Engineer: The target is the molybdopterin synthase sulfur carrier subunit from Pseudomonadota, and the binder is a nanobody.
Target sequence: MAKVVFTSGFARRYTGGVREFEVEAKNLRGVLKAMDALFPGLGAHLEEETTVAINGEYHETGYFQPVPPGAEVFFIPRIEGG
Starting nanobody: QVQLQESGGGLVQAGGSLRLSCTYSGQLSNTLLLGWFRQAPGKERETVATIVTRGDTTQYADAVKGRFTISRDNAKDTVYLEMNSLKPEDTAVYYCASTDRYRITALPNNWGQGTQVTVSS

In silico complex, binder last:
Amino acid sequence: MAKVVFTSGFARRYTGGVREFEVEAKNLRGVLKAMDALFPGLGAHLEEETTVAINGEYHETGYFQPVPPGAEVFFIPRIEGG
Amino acid sequence: QVQLQESGGGLVQAGGSLRLSCTYSGQLSNTLLLGWFRQAPGKERETVATIVTRGDTTQYADAVKGRFTISRDNAKDTVYLEMNSLKPEDTAVYYCASTDRYRITALPNNWGQGTQVTVSS
Repeated sequence: MAKVVFTSGFARRYTGGVREFEVEAKNLRGVLKAMDALFPGLGAHLEEETTVAINGEYHETGYFQPVPPGAEVFFIPRIEGG
Repeated sequence: QVQLQESGGGLVQAGGSLRLSCTYSGQLSNTLLLGWFRQAPGKERETVATIVTRGDTTQYADAVKGRFTISRDNAKDTVYLEMNSLKPEDTAVYYCASTDRYRITALPNNWGQGTQVTVSS
């Protein structure tokens, strides 16, 4: 199980204000697919609009990036163009 | 545990409308969302529309935006899918499903039996 966390603003926009989710996934692709299945289109928003921290370490988007059991996966909005 | 039962499927001509119903029983206290999913022959099951049980926020797949509406009537323990401007490519088995807040995977935790929607040209 991974704890998926969004910022308040992102959650208000895309998940009905729910910030935290307990997700069964082994890698980042699994997290994105699970979130997209619940909120159609959210996977693309996550790829395009956020960067990810897994247990506090920032990672470039790699679909096979491992998500260890009990990891915290935090999606943080990125500032584009400026 | 949430039990789900779909109804309202059938045969309809292209351009027509249909309303699917999904009655749920059991406590929704651990349920994050309810939704409609579909599987066409030879295709993978795909999300059609979802509704968050807290606050009734809705989401739609691009293919159905502007044509389908998900809604919920708490007094009747029912989720609806209003389908308008139906196309032959909407032909599929439609499933009602729910996802628990604490056990999220790539697929919902609980599924109904499905109801067939066939759209003829």
The structures and binding outcomes discussed here all come from a predictive model; none was measured in a laboratory.

Engineer: The first mutant is I104V, in CDR3, made on the starting design as the parent. How does it fare?

Analyst: Its predicted affinity is essentially unchanged, so the starting design remains the parent. Ile104 nestles against the target's Phe21, Val23 and Leu38, while its backbone hydrogen-bonds with the backbone of target Glu22 and Glu24. Val104 keeps every one of these contacts. The likely reason for the tie is that valine is also greasy and only slightly smaller, so little is given up.

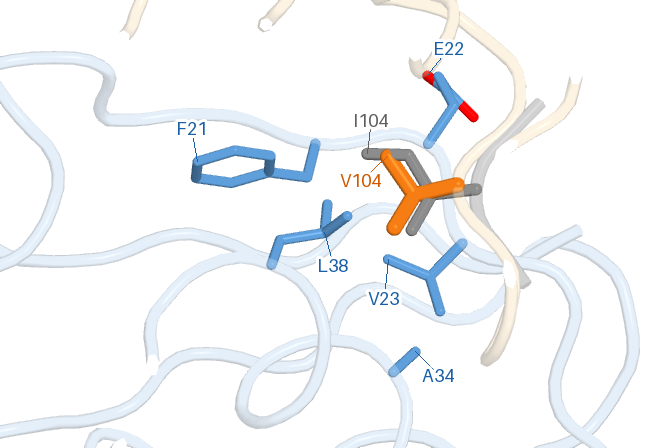
I104V in close-up, with the old side chain gray, the new one orange and target residues including Phe21, Val23 and Leu38 blue. Here and below, any dashes link polar atoms that lie close in one sampled model; the description keeps to bonds found in a majority of the models.

Engineer: Next is Q59F, in CDR2. What does the replacement do?

Analyst: This mutant is predicted to bind better than the parent, and it becomes the new parent. Gln59 lies against the target's Phe39 and little else. Phe59 keeps that neighbor and also reaches Tyr14 and Thr15. A plausible reading is that a flat aromatic ring suits a patch containing Phe39 and Tyr14 better than a polar amide does.

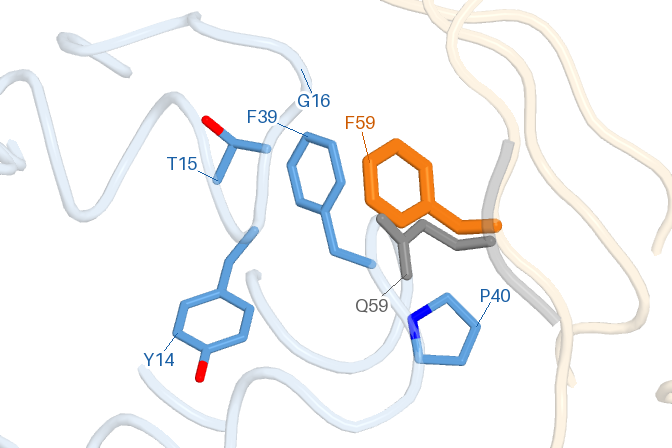
Q59F in close-up, with target residues Tyr14, Thr15 and Phe39 among those drawn.

Engineer: With Phe59 in place, the next mutant is T50L, also in CDR2. What is the result?

Analyst: Predicted affinity falls sharply, and the parent stays. The side chain of Thr50 hydrogen-bonds to the backbone of the target's Leu38. Leu50 cannot do that; it rests on Leu38 and Phe39 instead, and the whole binding pose shifts. Some contacts appear elsewhere, including a hydrogen bond from the binder's Thr47 to the Leu38 backbone, but Ile104 loses its hold on Leu38. The loss probably reflects swapping a small polar side chain for a bulkier one with no hydrogen-bonding group.

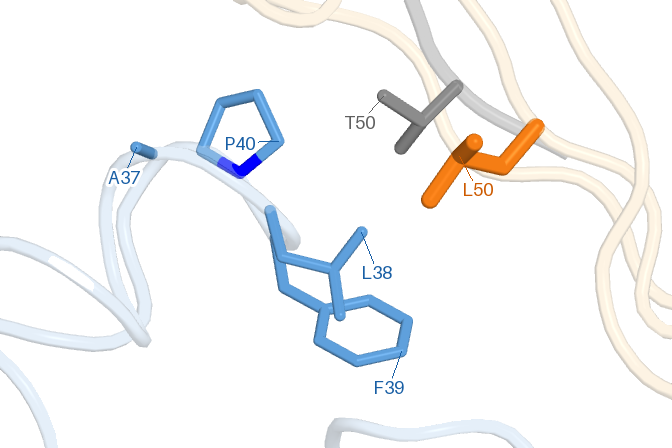
T50L in close-up, with target residues Ala37, Leu38, Phe39 and Pro40 drawn.

Engineer: Back at position 104 in CDR3, what about I104L?

Analyst: I104L is a poorer predicted binder, so the parent is retained. Leu104 still touches the target's Phe21 and Leu38, but it loses Val23 and both backbone hydrogen bonds, to Glu22 and Glu24. Phe59 also trades Thr15 for Pro40. Leucine is as greasy as isoleucine and the same size, so the difference seems to lie in its shape, which may not suit this spot.

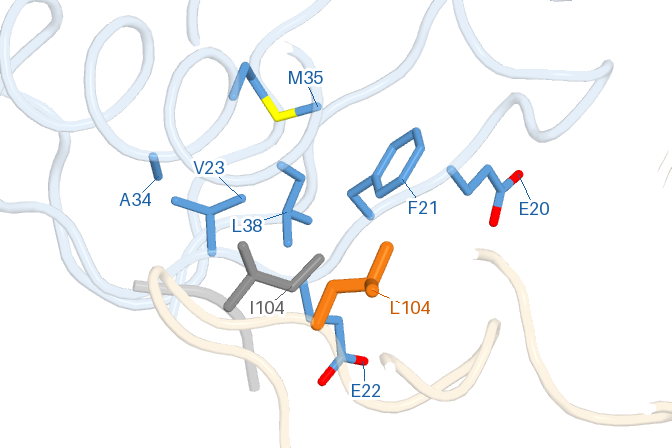
I104L in close-up, with target residues including Phe21, Glu22, Val23 and Leu38.

Engineer: Now V52D, in CDR2. What happens when this side chain becomes acidic?

Analyst: The mutant is predicted to bind far worse, and the parent holds. Val52 makes only light contact with the target's Thr15, Val18 and Phe39. With Asp52, the model no longer settles on a trustworthy placement for the binder, so there are no new contacts to interpret. A negative charge beside Val18 and Phe39 is a likely cause, since neither can compensate for it.

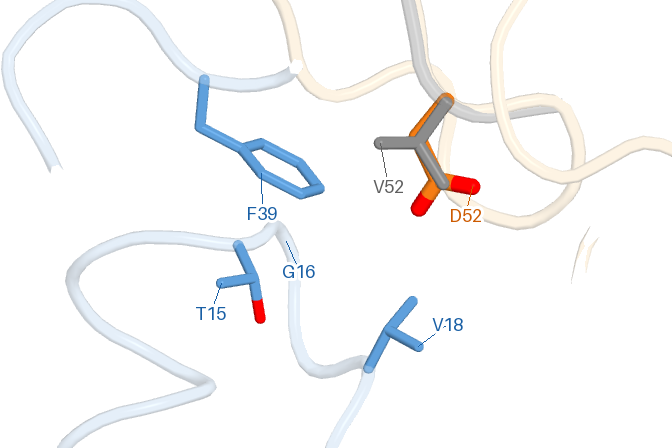
V52D in close-up, the mutant laid onto the earlier design's pose, with target residues Thr15, Gly16, Val18 and Phe39.

Engineer: And V52T, which is polar but uncharged?

Analyst: V52T is predicted to bind worse, though the drop is smaller than with aspartate. The parent is kept. Thr52 holds no lasting contact with the target, whereas Val52 at least grazes Thr15, Val18 and Phe39. Threonine is close to valine in size, so its added polarity is the probable drawback.

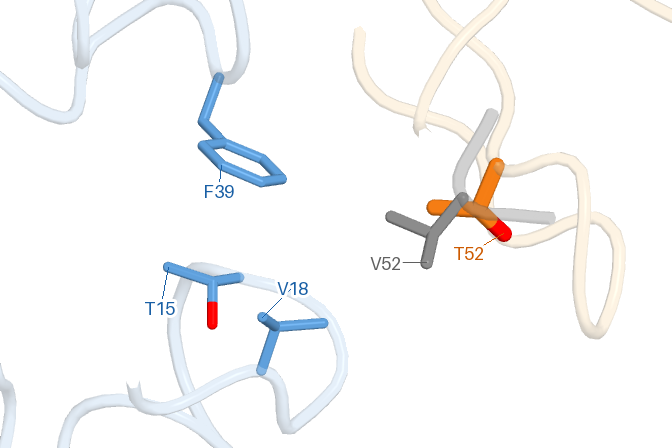
V52T in close-up, with target residues Thr15, Val18 and Phe39.

Engineer: Position 104 again: what does I104M do?

Analyst: Predicted affinity falls, leaving the parent in place. Of Ile104's three side-chain neighbors on the target, Met104 retains only Phe21, giving up Val23 and Leu38. Its backbone still hydrogen-bonds with Glu22 but no longer with Glu24. Methionine is greasy too, but its long, flexible side chain may fill this site less well.

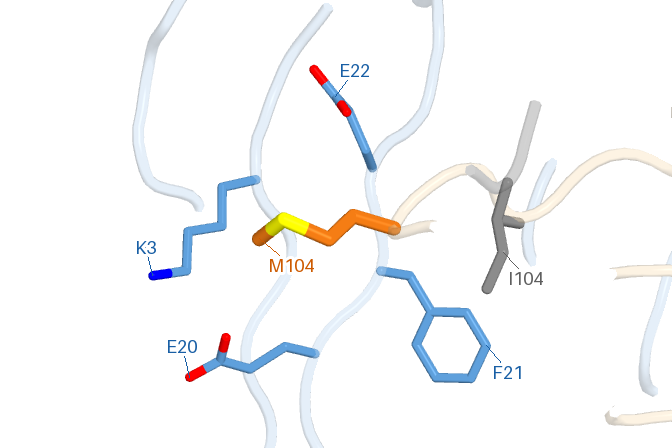
I104M in close-up, the old binder laid onto the new pose, with target residues Lys3, Glu20, Phe21 and Glu22.

Engineer: What about an aromatic side chain there, I104Y?

Analyst: It is a poorer predicted binder than the parent, which therefore stands. Tyr104 keeps Phe21 but turns to the target's Val18 and Glu20 in place of Val23 and Leu38. The backbone hydrogen bond with Glu22 survives, and the one with Glu24 does not. Tyrosine is probably too large to sit where isoleucine does.

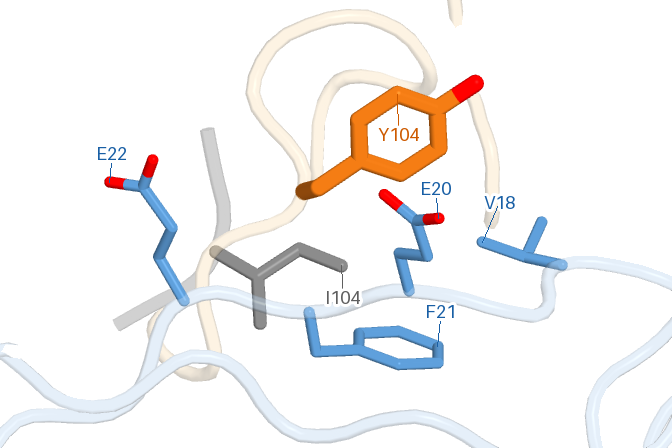
I104Y in close-up, the old binder laid onto the new pose, with target residues Val18, Glu20, Phe21 and Glu22.

Engineer: Turning to the phenylalanine at 59 in CDR2, how does F59W compare?

Analyst: F59W is predicted to bind worse, and the parent carries on. The contacts would not suggest it: Trp59 keeps the target's Tyr14, Thr15 and Phe39, adds Gly16 and Pro40, and makes a side-chain hydrogen bond to the backbone of Tyr14. More contacts do not bring a better prediction here. Perhaps the larger ring system carries a cost in fit that a contact list cannot show.

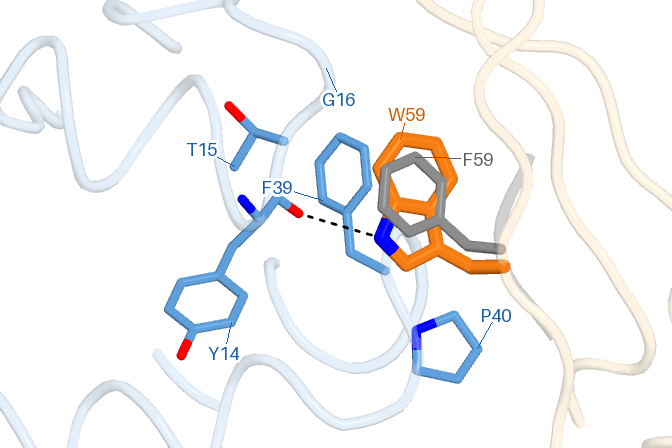
F59W in close-up, with target residues Tyr14, Thr15, Gly16, Phe39 and Pro40.

Engineer: And F59L, which stays greasy but drops the ring?

Analyst: Predicted affinity falls again, so Phe59 remains in the parent. Leu59 touches the target's Phe39 and Pro40 but loses Tyr14 and Thr15. The pose shifts as well: Ile104 lets go of Leu38, while Ala106 and Pro108 of the binder pick up contacts with Glu22 and Leu38. The missing aromatic ring is the simplest explanation.

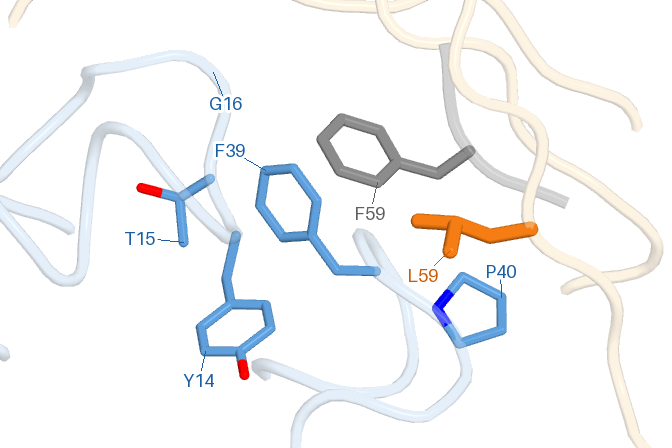
F59L in close-up, with target residues Tyr14, Thr15, Gly16, Phe39 and Pro40.

Engineer: T57S is a small trim in CDR2. What does it do?

Analyst: It is predicted to bind better, and it becomes the new parent, now carrying Phe59 and Ser57. Locally the replacement appears to lose something, because Ser57 only grazes the target's Gly16, where Thr57 sits firmly against it. The gains are in CDR3: Tyr102 meets Glu22, the backbone of Arg103 hydrogen-bonds with that of Glu22, and Ala106 meets Lys33. Serine's smaller size may let the binder settle slightly differently, but the contacts do not prove that.

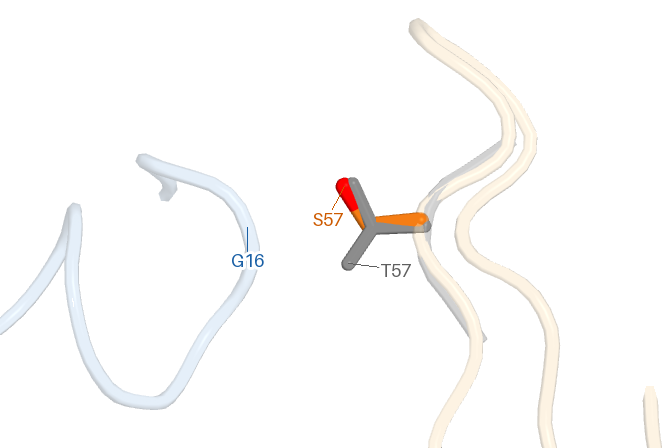
T57S in close-up, with target residue Gly16.

Engineer: On that parent, T105R puts a positive charge in CDR3. What is the outcome?

Analyst: Predicted affinity barely moves, and the parent is unchanged. Thr105 lightly touches the target's Glu24 and Ala34. Arg105 forms a salt bridge with Glu24, as opposite charges can, and Thr47 gains Ala37. Against that, Ile104 loses its contact with Glu22 and Ala106 loses Lys33. The gains and losses may simply cancel.

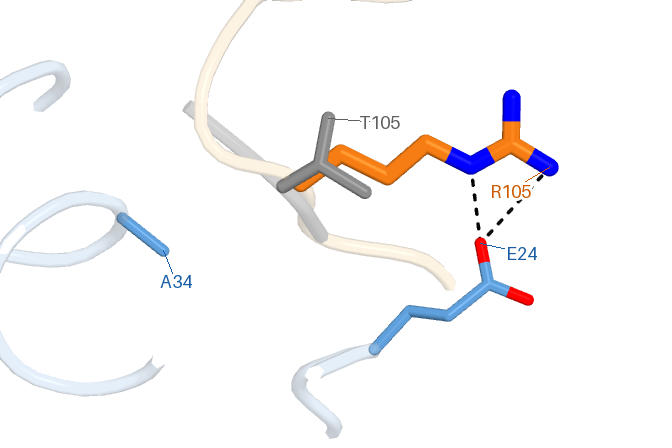
T105R in close-up, with target residues Glu24 and Ala34.

Engineer: What if the positive charge goes at 104 instead, as I104R?

Analyst: This mutant is predicted to bind far worse, and the parent stays. In the parent, Ile104 touches Phe21, Glu22, Val23 and Leu38 of the target. Arg104 abandons them all for Glu20 and keeps only the backbone hydrogen bond with Glu22. The CDR3 contacts made by Tyr102, Arg103 and Ala106 vanish too. A long charged side chain is presumably a bad match for a greasy site.

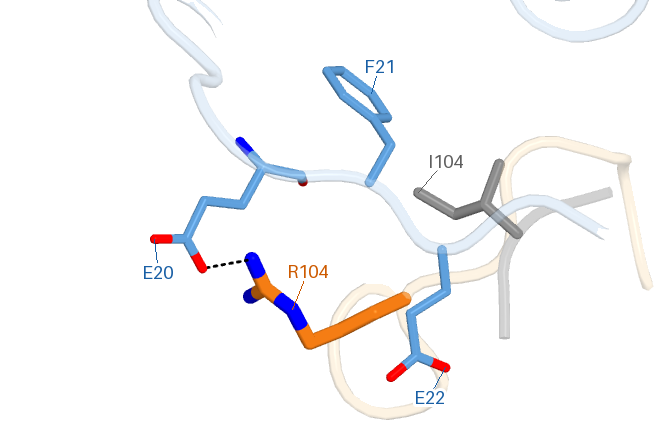
I104R in close-up, the old binder laid onto the new pose, with target residues Glu20, Phe21 and Glu22.

Engineer: T50S in CDR2 keeps the hydroxyl group. Is that enough?

Analyst: No, predicted affinity drops steeply and the parent is retained. Ser50 still makes the side-chain hydrogen bond to the backbone of the target's Leu38. Elsewhere, however, Val52 loses Phe39, and Tyr102 and Arg103 lose Glu22. What serine lacks is threonine's methyl group, so that small greasy piece may matter, although the contacts do not show how.

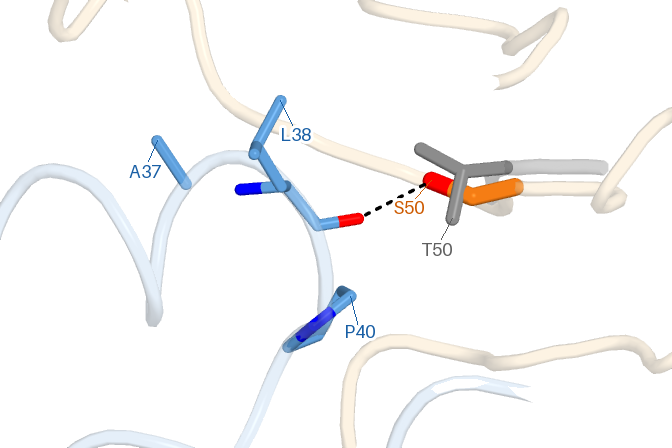
T50S in close-up, with target residues Ala37, Leu38 and Pro40.

Engineer: Position 52 in CDR2 returns with V52L. How does a larger greasy side chain do?

Analyst: V52L is predicted to bind better and becomes the new parent, joining Ser57 and Phe59. Leu52 rests on the target's Phe39, just as Val52 does. Around it, Thr47 gains Ala37 and Thr105 gains Glu24, while Leu32 loses Val18, Leu33 loses Phe39 and Phe59 loses Tyr14. That tally is mixed and does not explain the improvement, though leucine's extra greasy bulk beside Phe39 is a reasonable guess.

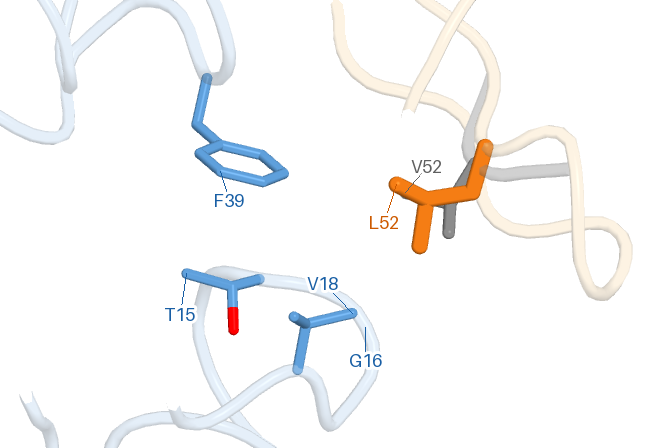
V52L in close-up, with target residues Thr15, Gly16, Val18 and Phe39.

Engineer: With Leu52 present, F59L can be asked again. Does the new parent tolerate it?

Analyst: It is predicted to bind far worse, a bigger fall than the same replacement causes in the earlier parent. Phe59 now contacts the target's Thr15 and Phe39; with Leu59, the model finds no placement it can trust. The parent keeps Phe59. Loss of the ring is again the likeliest culprit.

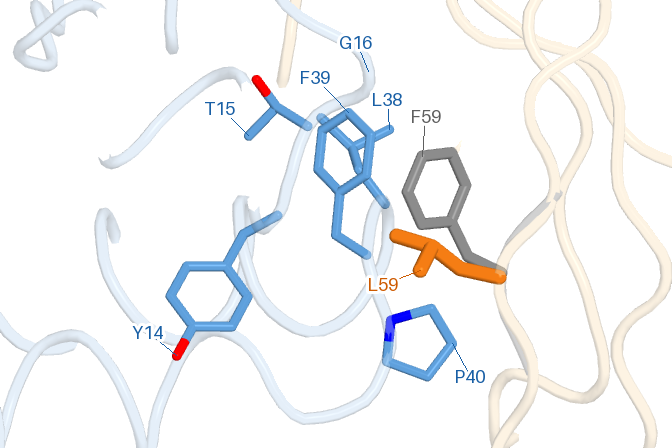
F59L in close-up on the newer parent, with target residues including Tyr14, Thr15, Leu38 and Phe39.

Engineer: And F59I, with a branched greasy side chain?

Analyst: Predicted affinity collapses here as well, so the parent stands. No dependable pose emerges for Ile59, and its contacts cannot be compared with Phe59's hold on Thr15 and Phe39. Like leucine, isoleucine is greasy but has no ring, which fits the idea that greasiness alone is not enough.

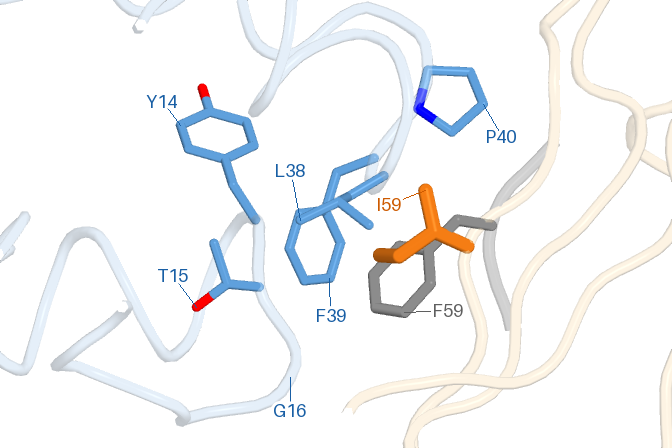
F59I in close-up, with target residues including Tyr14, Thr15, Leu38 and Phe39.

Engineer: What about F59Q, which restores the starting residue at this position?

Analyst: F59Q is a much poorer predicted binder, and the parent is kept. The model cannot place this mutant reliably either, so Phe59's contacts with Thr15 and Phe39 have no counterpart to weigh. Glutamine is polar and lacks a ring, both probable handicaps beside Phe39.

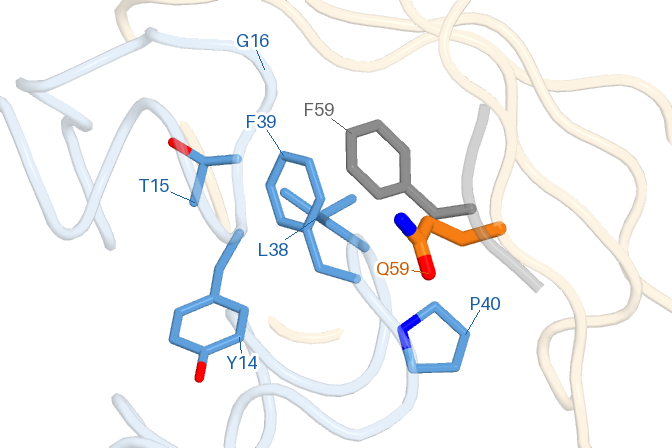
F59Q in close-up, with target residues including Tyr14, Thr15, Leu38 and Phe39.

Engineer: Which design stands as the overall best?

Analyst: It is the parent carrying V52L + T57S + Q59F, predicted to bind far better than the starting design, with a confidently modelled interface.
Final nanobody: QVQLQESGGGLVQAGGSLRLSCTYSGQLSNTLLLGWFRQAPGKERETVATILTRGDSTFYADAVKGRFTISRDNAKDTVYLEMNSLKPEDTAVYYCASTDRYRITALPNNWGQGTQVTVSS

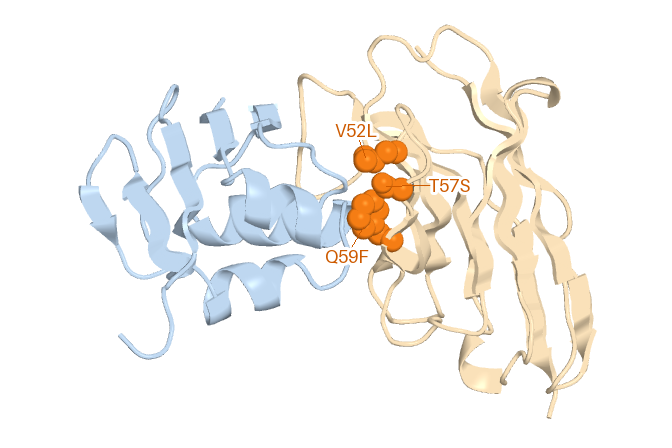
The whole final complex, with the target pale blue, the binder pale orange and the side chains that differ from the start shown as orange spheres.

Engineer: What, then, does this target want from a binder?

Analyst: The predictions favor greasy contacts around Phe21, Val23, Leu38 and Phe39, framed by well-placed hydrogen bonds.

At 59, they favor phenylalanine. Tryptophan, leucine, isoleucine and glutamine all do worse, so the site seems to want an aromatic ring, but not a larger one.

At 52, beside Phe39, a greasy side chain is preferred: leucine over valine, with threonine worse and aspartate much worse.

At 104, isoleucine or valine suits the pocket formed by Phe21, Val23 and Leu38, while the backbone pairs with Glu22 and Glu24. Leucine, methionine and tyrosine lose part of that arrangement, and arginine loses most of it.

At 50, threonine is best kept. Its hydrogen bond to the Leu38 backbone looks useful but is not sufficient, since serine keeps the bond and still falls far behind.

At 57, serine is favored over threonine, for reasons the contacts leave open. At 105, a salt bridge to Glu24 brings no predicted gain.

The things to avoid are charge at 52 or 104, loss of the ring at 59, and the assumption that more contacts mean stronger predicted binding.